# Mutating a minibinder against a Bacillales flagellar protein

The target was a flagellar protein from Bacillales, or possibly one domain of it.

Target sequence: MDNCPRCGKLFIMNVRGICQNCIKEIEVEYEQCVKHIRENKGIHMHELSEATGVSVKQITTFIREGRISIANAPNMTYPCEVCGIPIREGHMCDSCRTRLTKDLNQAIRESSNQDQSNNMGSGTYSAIDKLRGN

Starting binder sequence: SSAFRRFYEMVAEIFREQLGKFPAYRLIERELKRRYRKVEKKGLPDREAIKEFMKAVRKLIRKIAKILREHN

The predicted pose of the binder on its target:
Amino acid sequence: MDNCPRCGKLFIMNVRGICQNCIKEIEVEYEQCVKHIRENKGIHMHELSEATGVSVKQITTFIREGRISIANAPNMTYPCEVCGIPIREGHMCDSCRTRLTKDLNQAIRESSNQDQSNNMGSGTYSAIDKLRGN
Amino acid sequence: SSAFRRFYEMVAEIFREQLGKFPAYRLIERELKRRYRKVEKKGLPDREAIKEFMKAVRKLIRKIAKILREHN
Repeated sequence: MDNCPRCGKLFIMNVRGICQNCIKEIEVEYEQCVKHIRENKGIHMHELSEATGVSVKQITTFIREGRISIANAPNMTYPCEVCGIPIREGHMCDSCRTRLTKDLNQAIRESSNQDQSNNMGSGTYSAIDKLRGN
Repeated sequence: SSAFRRFYEMVAEIFREQLGKFPAYRLIERELKRRYRKVEKKGLPDREAIKEFMKAVRKLIRKIAKILREHN
């Protein structure tokens, strides 16, 4: 017996990891969201949440899990946490994620270039020190 | 609070994916967490906290080449 992470009531663990009542509640919430999106193709996330009583967090979960398609609901977006452009999945747009990964990979490459610089006479390459100085 | 914490966790996962094989990763992970905690203490709204944290992340990235060399 475990406590349901959604409602706190004791339940017998299952493959969903939440109690049967919460499973049913989520299915009702899902159906309400799908109905409102179908009826209002121009609906925004805030409007959907208000009309259904379903939290933005739960609606976003439906979208991230692929249960709700927003292909025909173009205003169903939420902002990239870094740059604020509309995204339809994740926490960060592809551009921001790529930039972060690129910067990390460049730092890895620069750590190796110090070894090459030692072969050319200096262990302290000033370009790296200038970047650190800010 | 919970949105900023989840954002930090995503950034930390990206760092682990790219840097996790290096001996210095534990130090880098600790430095990333220290910067997260400094911003968290300011009590800013989540959007503002994320922007501040990303500034600190960019500053940490500038130091990573040196950190990797020193612990290679």

All structures and binding effects described here were predicted by computation, and none was measured.

## Trial 1: Gln18→Lys

For the binder in complex with the target, Gln18→Lys was predicted to be an affinity-neutral mutation. On binder helix 1, glutamine and lysine both lay against target Thr101 and Leu104, suggesting that their shared aliphatic stem mattered more than the polar tip. The starting design remained the parent, the design on which the next mutation was made.

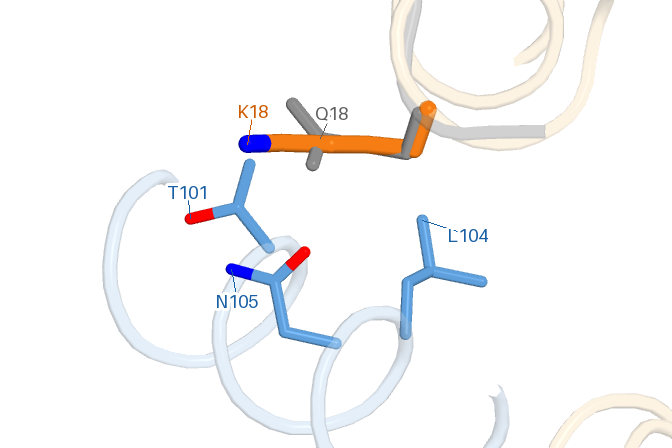
Gln18→Lys, with the old side chain in gray, the new one in orange, and target Thr101, Leu104 and Asn105 in blue. Here and below, any dashes link polar atoms that lie close in one sampled model; a bond that most other predictions lack is treated as absent in the text.

## Trial 2: Ile14→Ser/Ile61→Trp

With Ile14→Ser/Ile61→Trp, binding was expected to be far poorer. In the parent, Ile14 on helix 1 met target Arg97 and Leu100, while Ile61 on helix 3 met target Asp103 and Leu104. The variant could not be placed reliably on the target. Serine may have removed nonpolar surface, or tryptophan may have crowded the interface, but their effects could not be separated. Both were discarded.

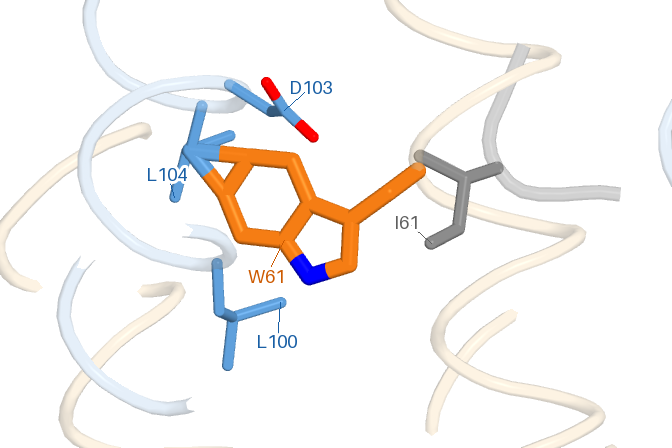
Ile61→Trp beside target Leu100, Asp103 and Leu104.

## Trial 3: Phe15→Lys

Following Phe15→Lys, the modelled complex was much less stable. Phe15 on helix 1 had rested on target Leu104, and no dependable binding arrangement emerged with lysine. A likely reason was the cost of burying a charge against a hydrophobic side chain. The parent kept its phenylalanine.

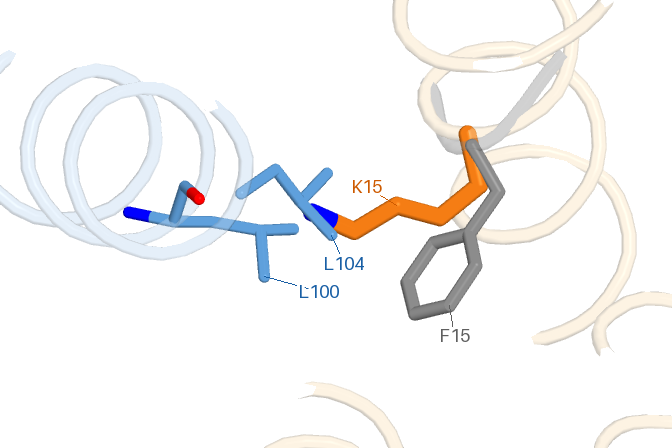
Phe15→Lys with target Leu100 and Leu104.

## Trial 4: Arg69→Lys

Arg69→Lys was computed to be neutral for affinity. This helix 3 mutation preserved the positive charge and the contact with target Ser111. Lysine added a hydrogen bond to the backbone of target Asn113, without evident benefit, and was not adopted.

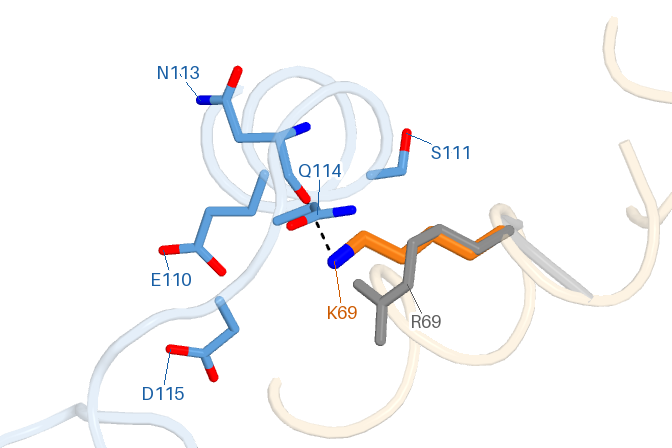
Arg69→Lys with target Glu110, Ser111, Asn113, Gln114 and Asp115.

## Trial 5: Ile14→Asp

When Ile14→Asp was made, predicted binding was poorer. Aspartate still touched target Leu100 and formed a salt bridge with target Arg97, against which isoleucine had packed. Binder Met10 also reached that arginine, but binder Glu17 lost its salt bridge to it. One ion pair thus replaced another, probably at the expense of hydrophobic burial. Ile14 was retained.

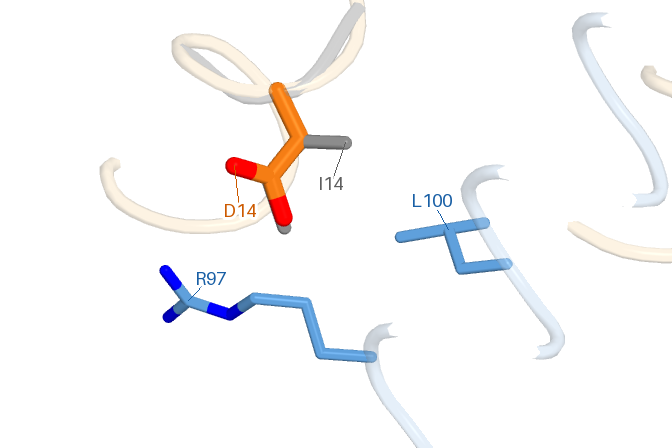
Ile14→Asp beside target Arg97 and Leu100.

## Trial 6: Phe7→Leu/Val57→Phe

After Phe7→Leu/Val57→Phe, the complex was predicted to be far less stable. Phe7 on helix 1 had contacted target Glu81, Val82 and Met92, whereas Val57 on helix 3 had only grazed target Leu100. The variant's position on the target was too uncertain to read new contacts. Leucine may have fitted poorly, or the new ring may have lacked room. Neither mutation was carried forward.

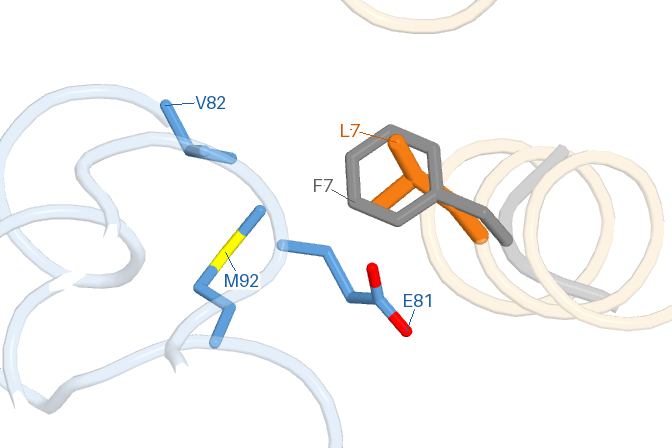
Phe7→Leu with target Glu81, Val82 and Met92.

## Trial 7: Phe7→Ile

In the modelled complex, Phe7→Ile was an affinity-enhancing mutation. Isoleucine kept the contacts with target loop residues Glu81, Val82 and Met92 and added His91. Elsewhere, binder Val11 gained contact with target Leu100, and binder Ile50 and Met54 with target Val82.

The smaller, branched side chain apparently let neighbouring surfaces settle together. Binder Glu17 again lost its salt bridge to target Arg97, suggesting that this pair was dispensable. The variant became the parent.

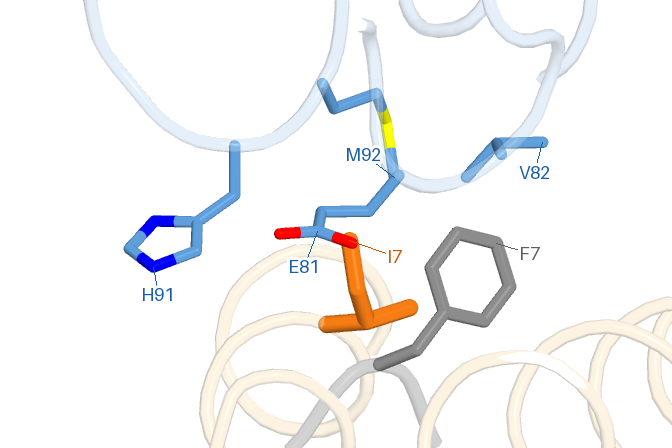
Phe7→Ile among target Glu81, Val82, His91 and Met92.

## Trial 8: Glu29→Lys

With Glu29→Lys, binding was expected to be comparable to that of the new parent. Neither side chain at this helix 2 position made a persistent target contact, which probably explained why reversing the charge mattered so little. The parent was unchanged.

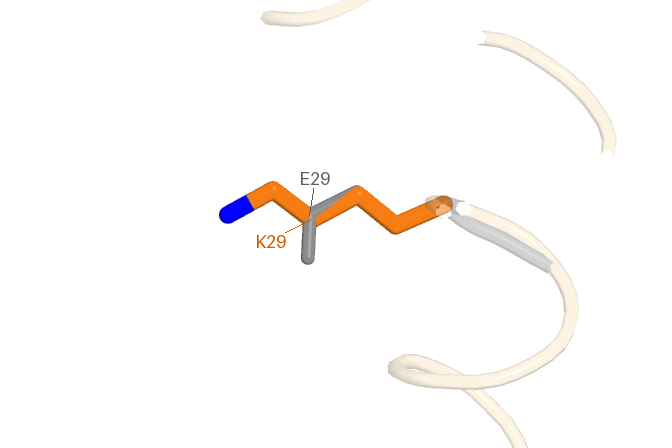
Glu29→Lys, with no target residue near enough to be drawn.

## Trial 9: Phe15→Leu/Phe22→Met

Following Phe15→Leu/Phe22→Met, the computed complex was about equally stable. Leu15 maintained the contact with target Leu104, and Met22, in a binder loop, maintained that with target Ile108. Binder Met54 replaced Val11 against target Leu100. Nonpolar side chains seemed sufficient at both mutated sites, even without aromatic rings. The pair was not adopted.

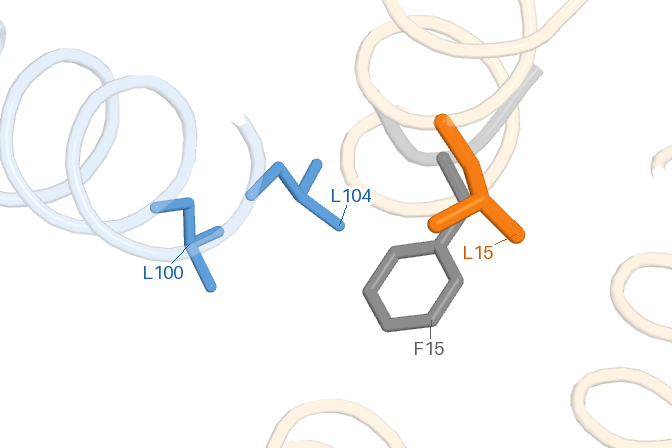
Phe15→Leu beside target Leu100 and Leu104.

## Trial 10: Phe15→Glu/Leu68→Asn

Phe15→Glu/Leu68→Asn was predicted to be a strongly affinity-reducing change. Phe15 had covered target Leu104, and Leu68 on helix 3 had lain against target Ile108 and Ser111. No trustworthy bound structure was obtained for the variant. Polar groups plausibly suited this hydrophobic stretch poorly, as with Lys15 earlier, although either mutation could have been responsible. Both were dropped.

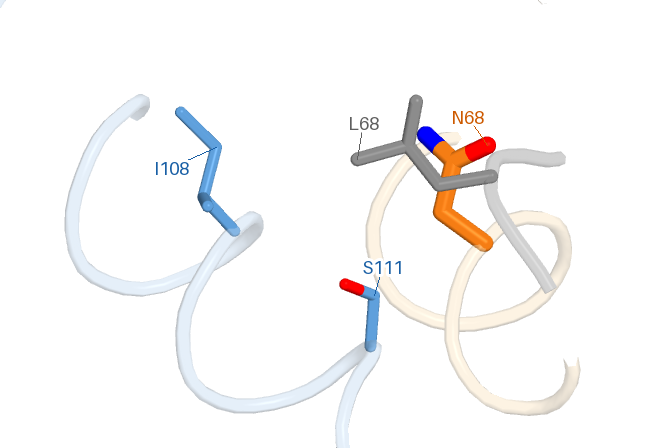
Leu68→Asn with target Ile108 and Ser111.

## Trial 11: Ala3→Ser/Arg6→Glu

When Ala3→Ser/Arg6→Glu was introduced, predicted binding was better. Near the start of helix 1, Ser3 formed a hydrogen bond with target Glu81, which alanine had simply touched. Glu6 lay against target His91, as arginine had. Binder Ile7 and Ile50 lost contact with target Val82, while binder Arg69 gained packing against target Gln114 and lost a hydrogen bond to the backbone of target Glu110.

Serine's hydroxyl may have helped, and glutamate may have suited the histidine better, but neither mutation was tested alone. Both were carried into the new parent.

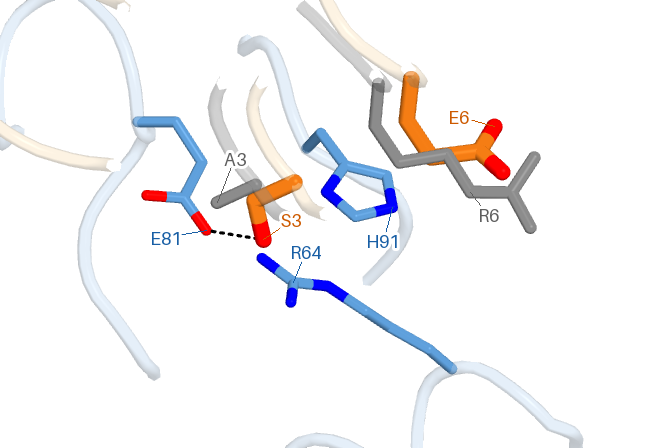
Ala3→Ser/Arg6→Glu with target Arg64, Glu81 and His91.

## Trial 12: Arg69→Leu

After Arg69→Leu, the modelled complex was about as stable as before. Leucine preserved the packing against target Ser111 and Gln114 and reached Asp115, but could not make arginine's hydrogen bond to Gln114. Together with the lysine result, this suggested a tolerant position. Arg69 stayed in the parent.

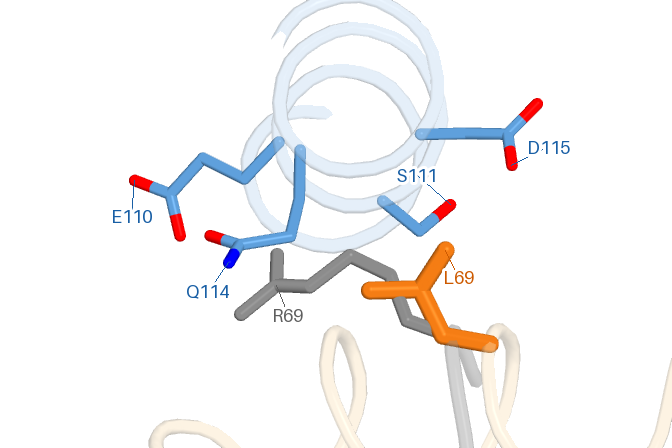
Arg69→Leu beside target Glu110, Ser111, Gln114 and Asp115.

## Trial 13: Phe15→Tyr/Leu19→Ile

Phe15→Tyr/Leu19→Ile was computed to be an affinity-neutral change. On helix 1, Tyr15 still met target Leu104 and Ile19 still met target Ile108. Tyrosine retained the ring and isoleucine the aliphatic bulk, so the hydrophobic face was probably little altered. Neither was kept.

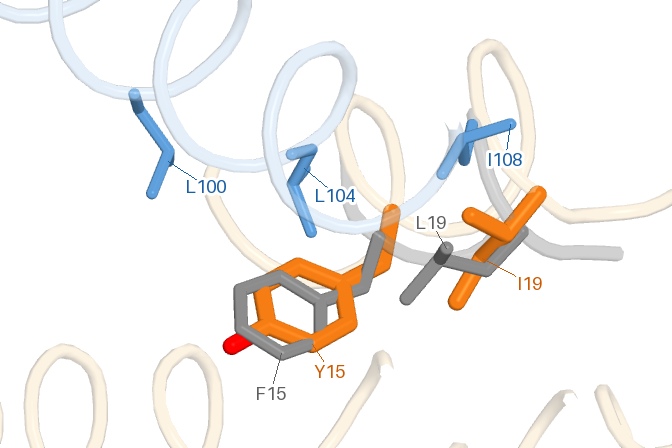
Phe15→Tyr/Leu19→Ile with target Leu100, Leu104 and Ile108.

## Trial 14: Ile7→Thr

With Ile7→Thr, binding was expected to be far poorer. Isoleucine had engaged target Glu81, His91 and Met92, whereas threonine only brushed Glu81. Target His91 gained a hydrogen bond from binder Glu6 and a contact with binder Met10, and binder Arg69 exchanged packing against target Gln114 for a hydrogen bond to the backbone of target Glu110.

These adjustments did not compensate. Threonine is β-branched like isoleucine but smaller and polar, so the loss probably reflected missing hydrophobic bulk. Ile7 was retained.

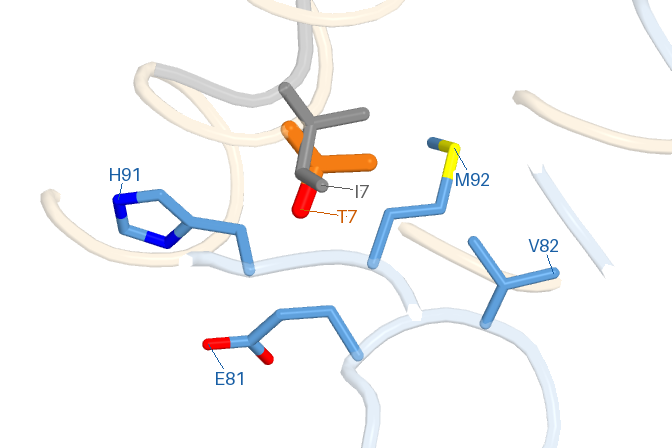
Ile7→Thr among target Glu81, Val82, His91 and Met92.

## Trial 15: Phe22→Leu/Val57→Ile

Following Phe22→Leu/Val57→Ile, the predicted stability of the complex was essentially unchanged. Leu22 took over the loop's contact with target Ile108, and Ile57, like valine, scarcely reached target Leu100. Both mutations conserved nonpolar character without adding a contact, and the parent stood.

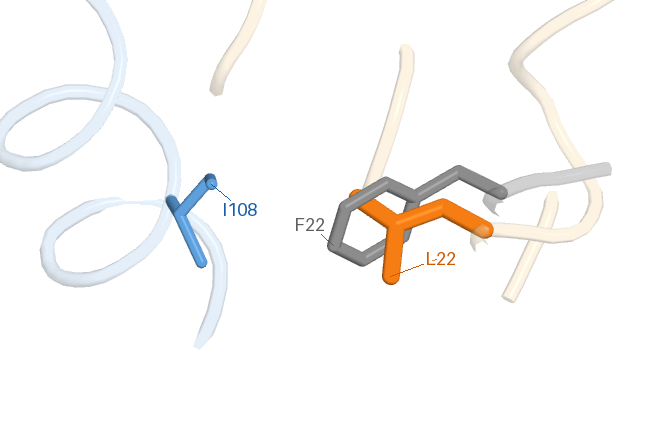
Phe22→Leu beside target Ile108.

## Trial 16: Asn72→Tyr

In the modelled complex, Asn72→Tyr was neutral for affinity. Neither residue at the binder's C-terminus held a steady contact with the target. A contact appeared between binder Glu31 and target Leu131, with no clear link to the mutation. Tyrosine was not adopted.

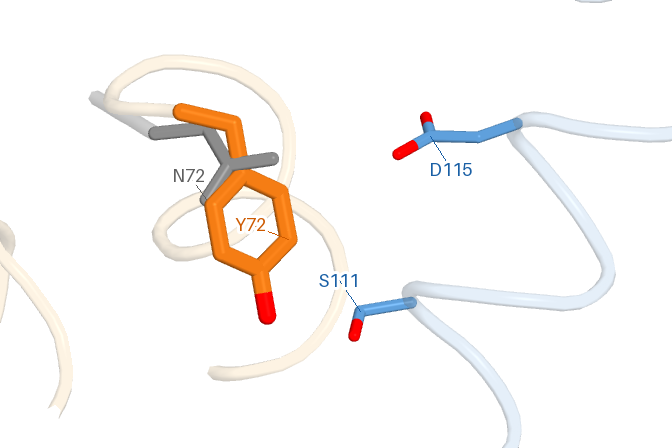
Asn72→Tyr with target Ser111 and Asp115.

## The final design: Ala3→Ser/Arg6→Glu/Phe7→Ile

The best design was the parent established in trial 11. It was predicted to bind far better than the starting design, and its interface was modelled with confidence.

Final binder sequence: SSSFREIYEMVAEIFREQLGKFPAYRLIERELKRRYRKVEKKGLPDREAIKEFMKAVRKLIRKIAKILREHN

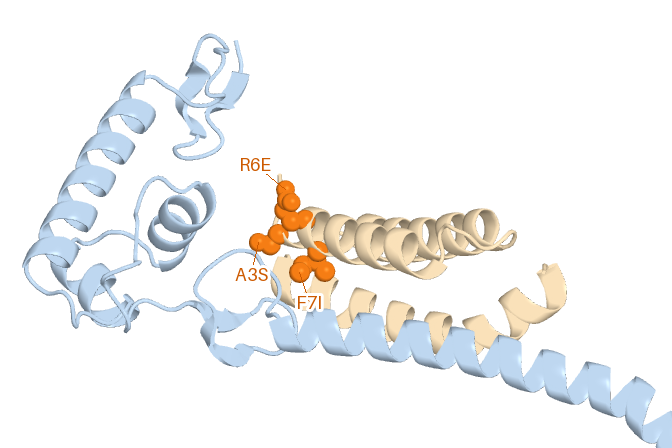
The whole final complex, with the target in pale blue, the binder in pale orange and the side chains from Ala3→Ser/Arg6→Glu/Phe7→Ile as orange spheres.

## What this target wants from a binder

The predictions favored a hydrophobic face along target Leu100, Leu104, Ala107 and Ile108, supplied by binder Ile14, Phe15, Leu19, Phe22, Ile61, Ile64 and Leu68. Nonpolar character seemed to matter more than exact identity at several sites. In paired mutations, position 15 accepted leucine or tyrosine, position 19 isoleucine, and position 22 methionine or leucine.

At the target loops bearing Glu81, His91 and Met92, the predictions were more selective. They favored isoleucine at binder position 7 over both phenylalanine and threonine. They also favored binder Ser3 and Glu6 as a pair, with serine hydrogen-bonded to target Glu81 and glutamate against target His91. Binder positions 18 and 69 touched the target but tolerated the replacements tried, and mutations at 29 and 72 offered no gain.

The changes to avoid, by these predictions, were charges in the hydrophobic face, such as Asp14 or Lys15, and a small polar residue at position 7. Ser14/Trp61, Leu7/Phe57 and Glu15/Asn68 were strongly disfavored as pairs. A new salt bridge or hydrogen bond did not rescue predicted binding where hydrophobic packing had been given up.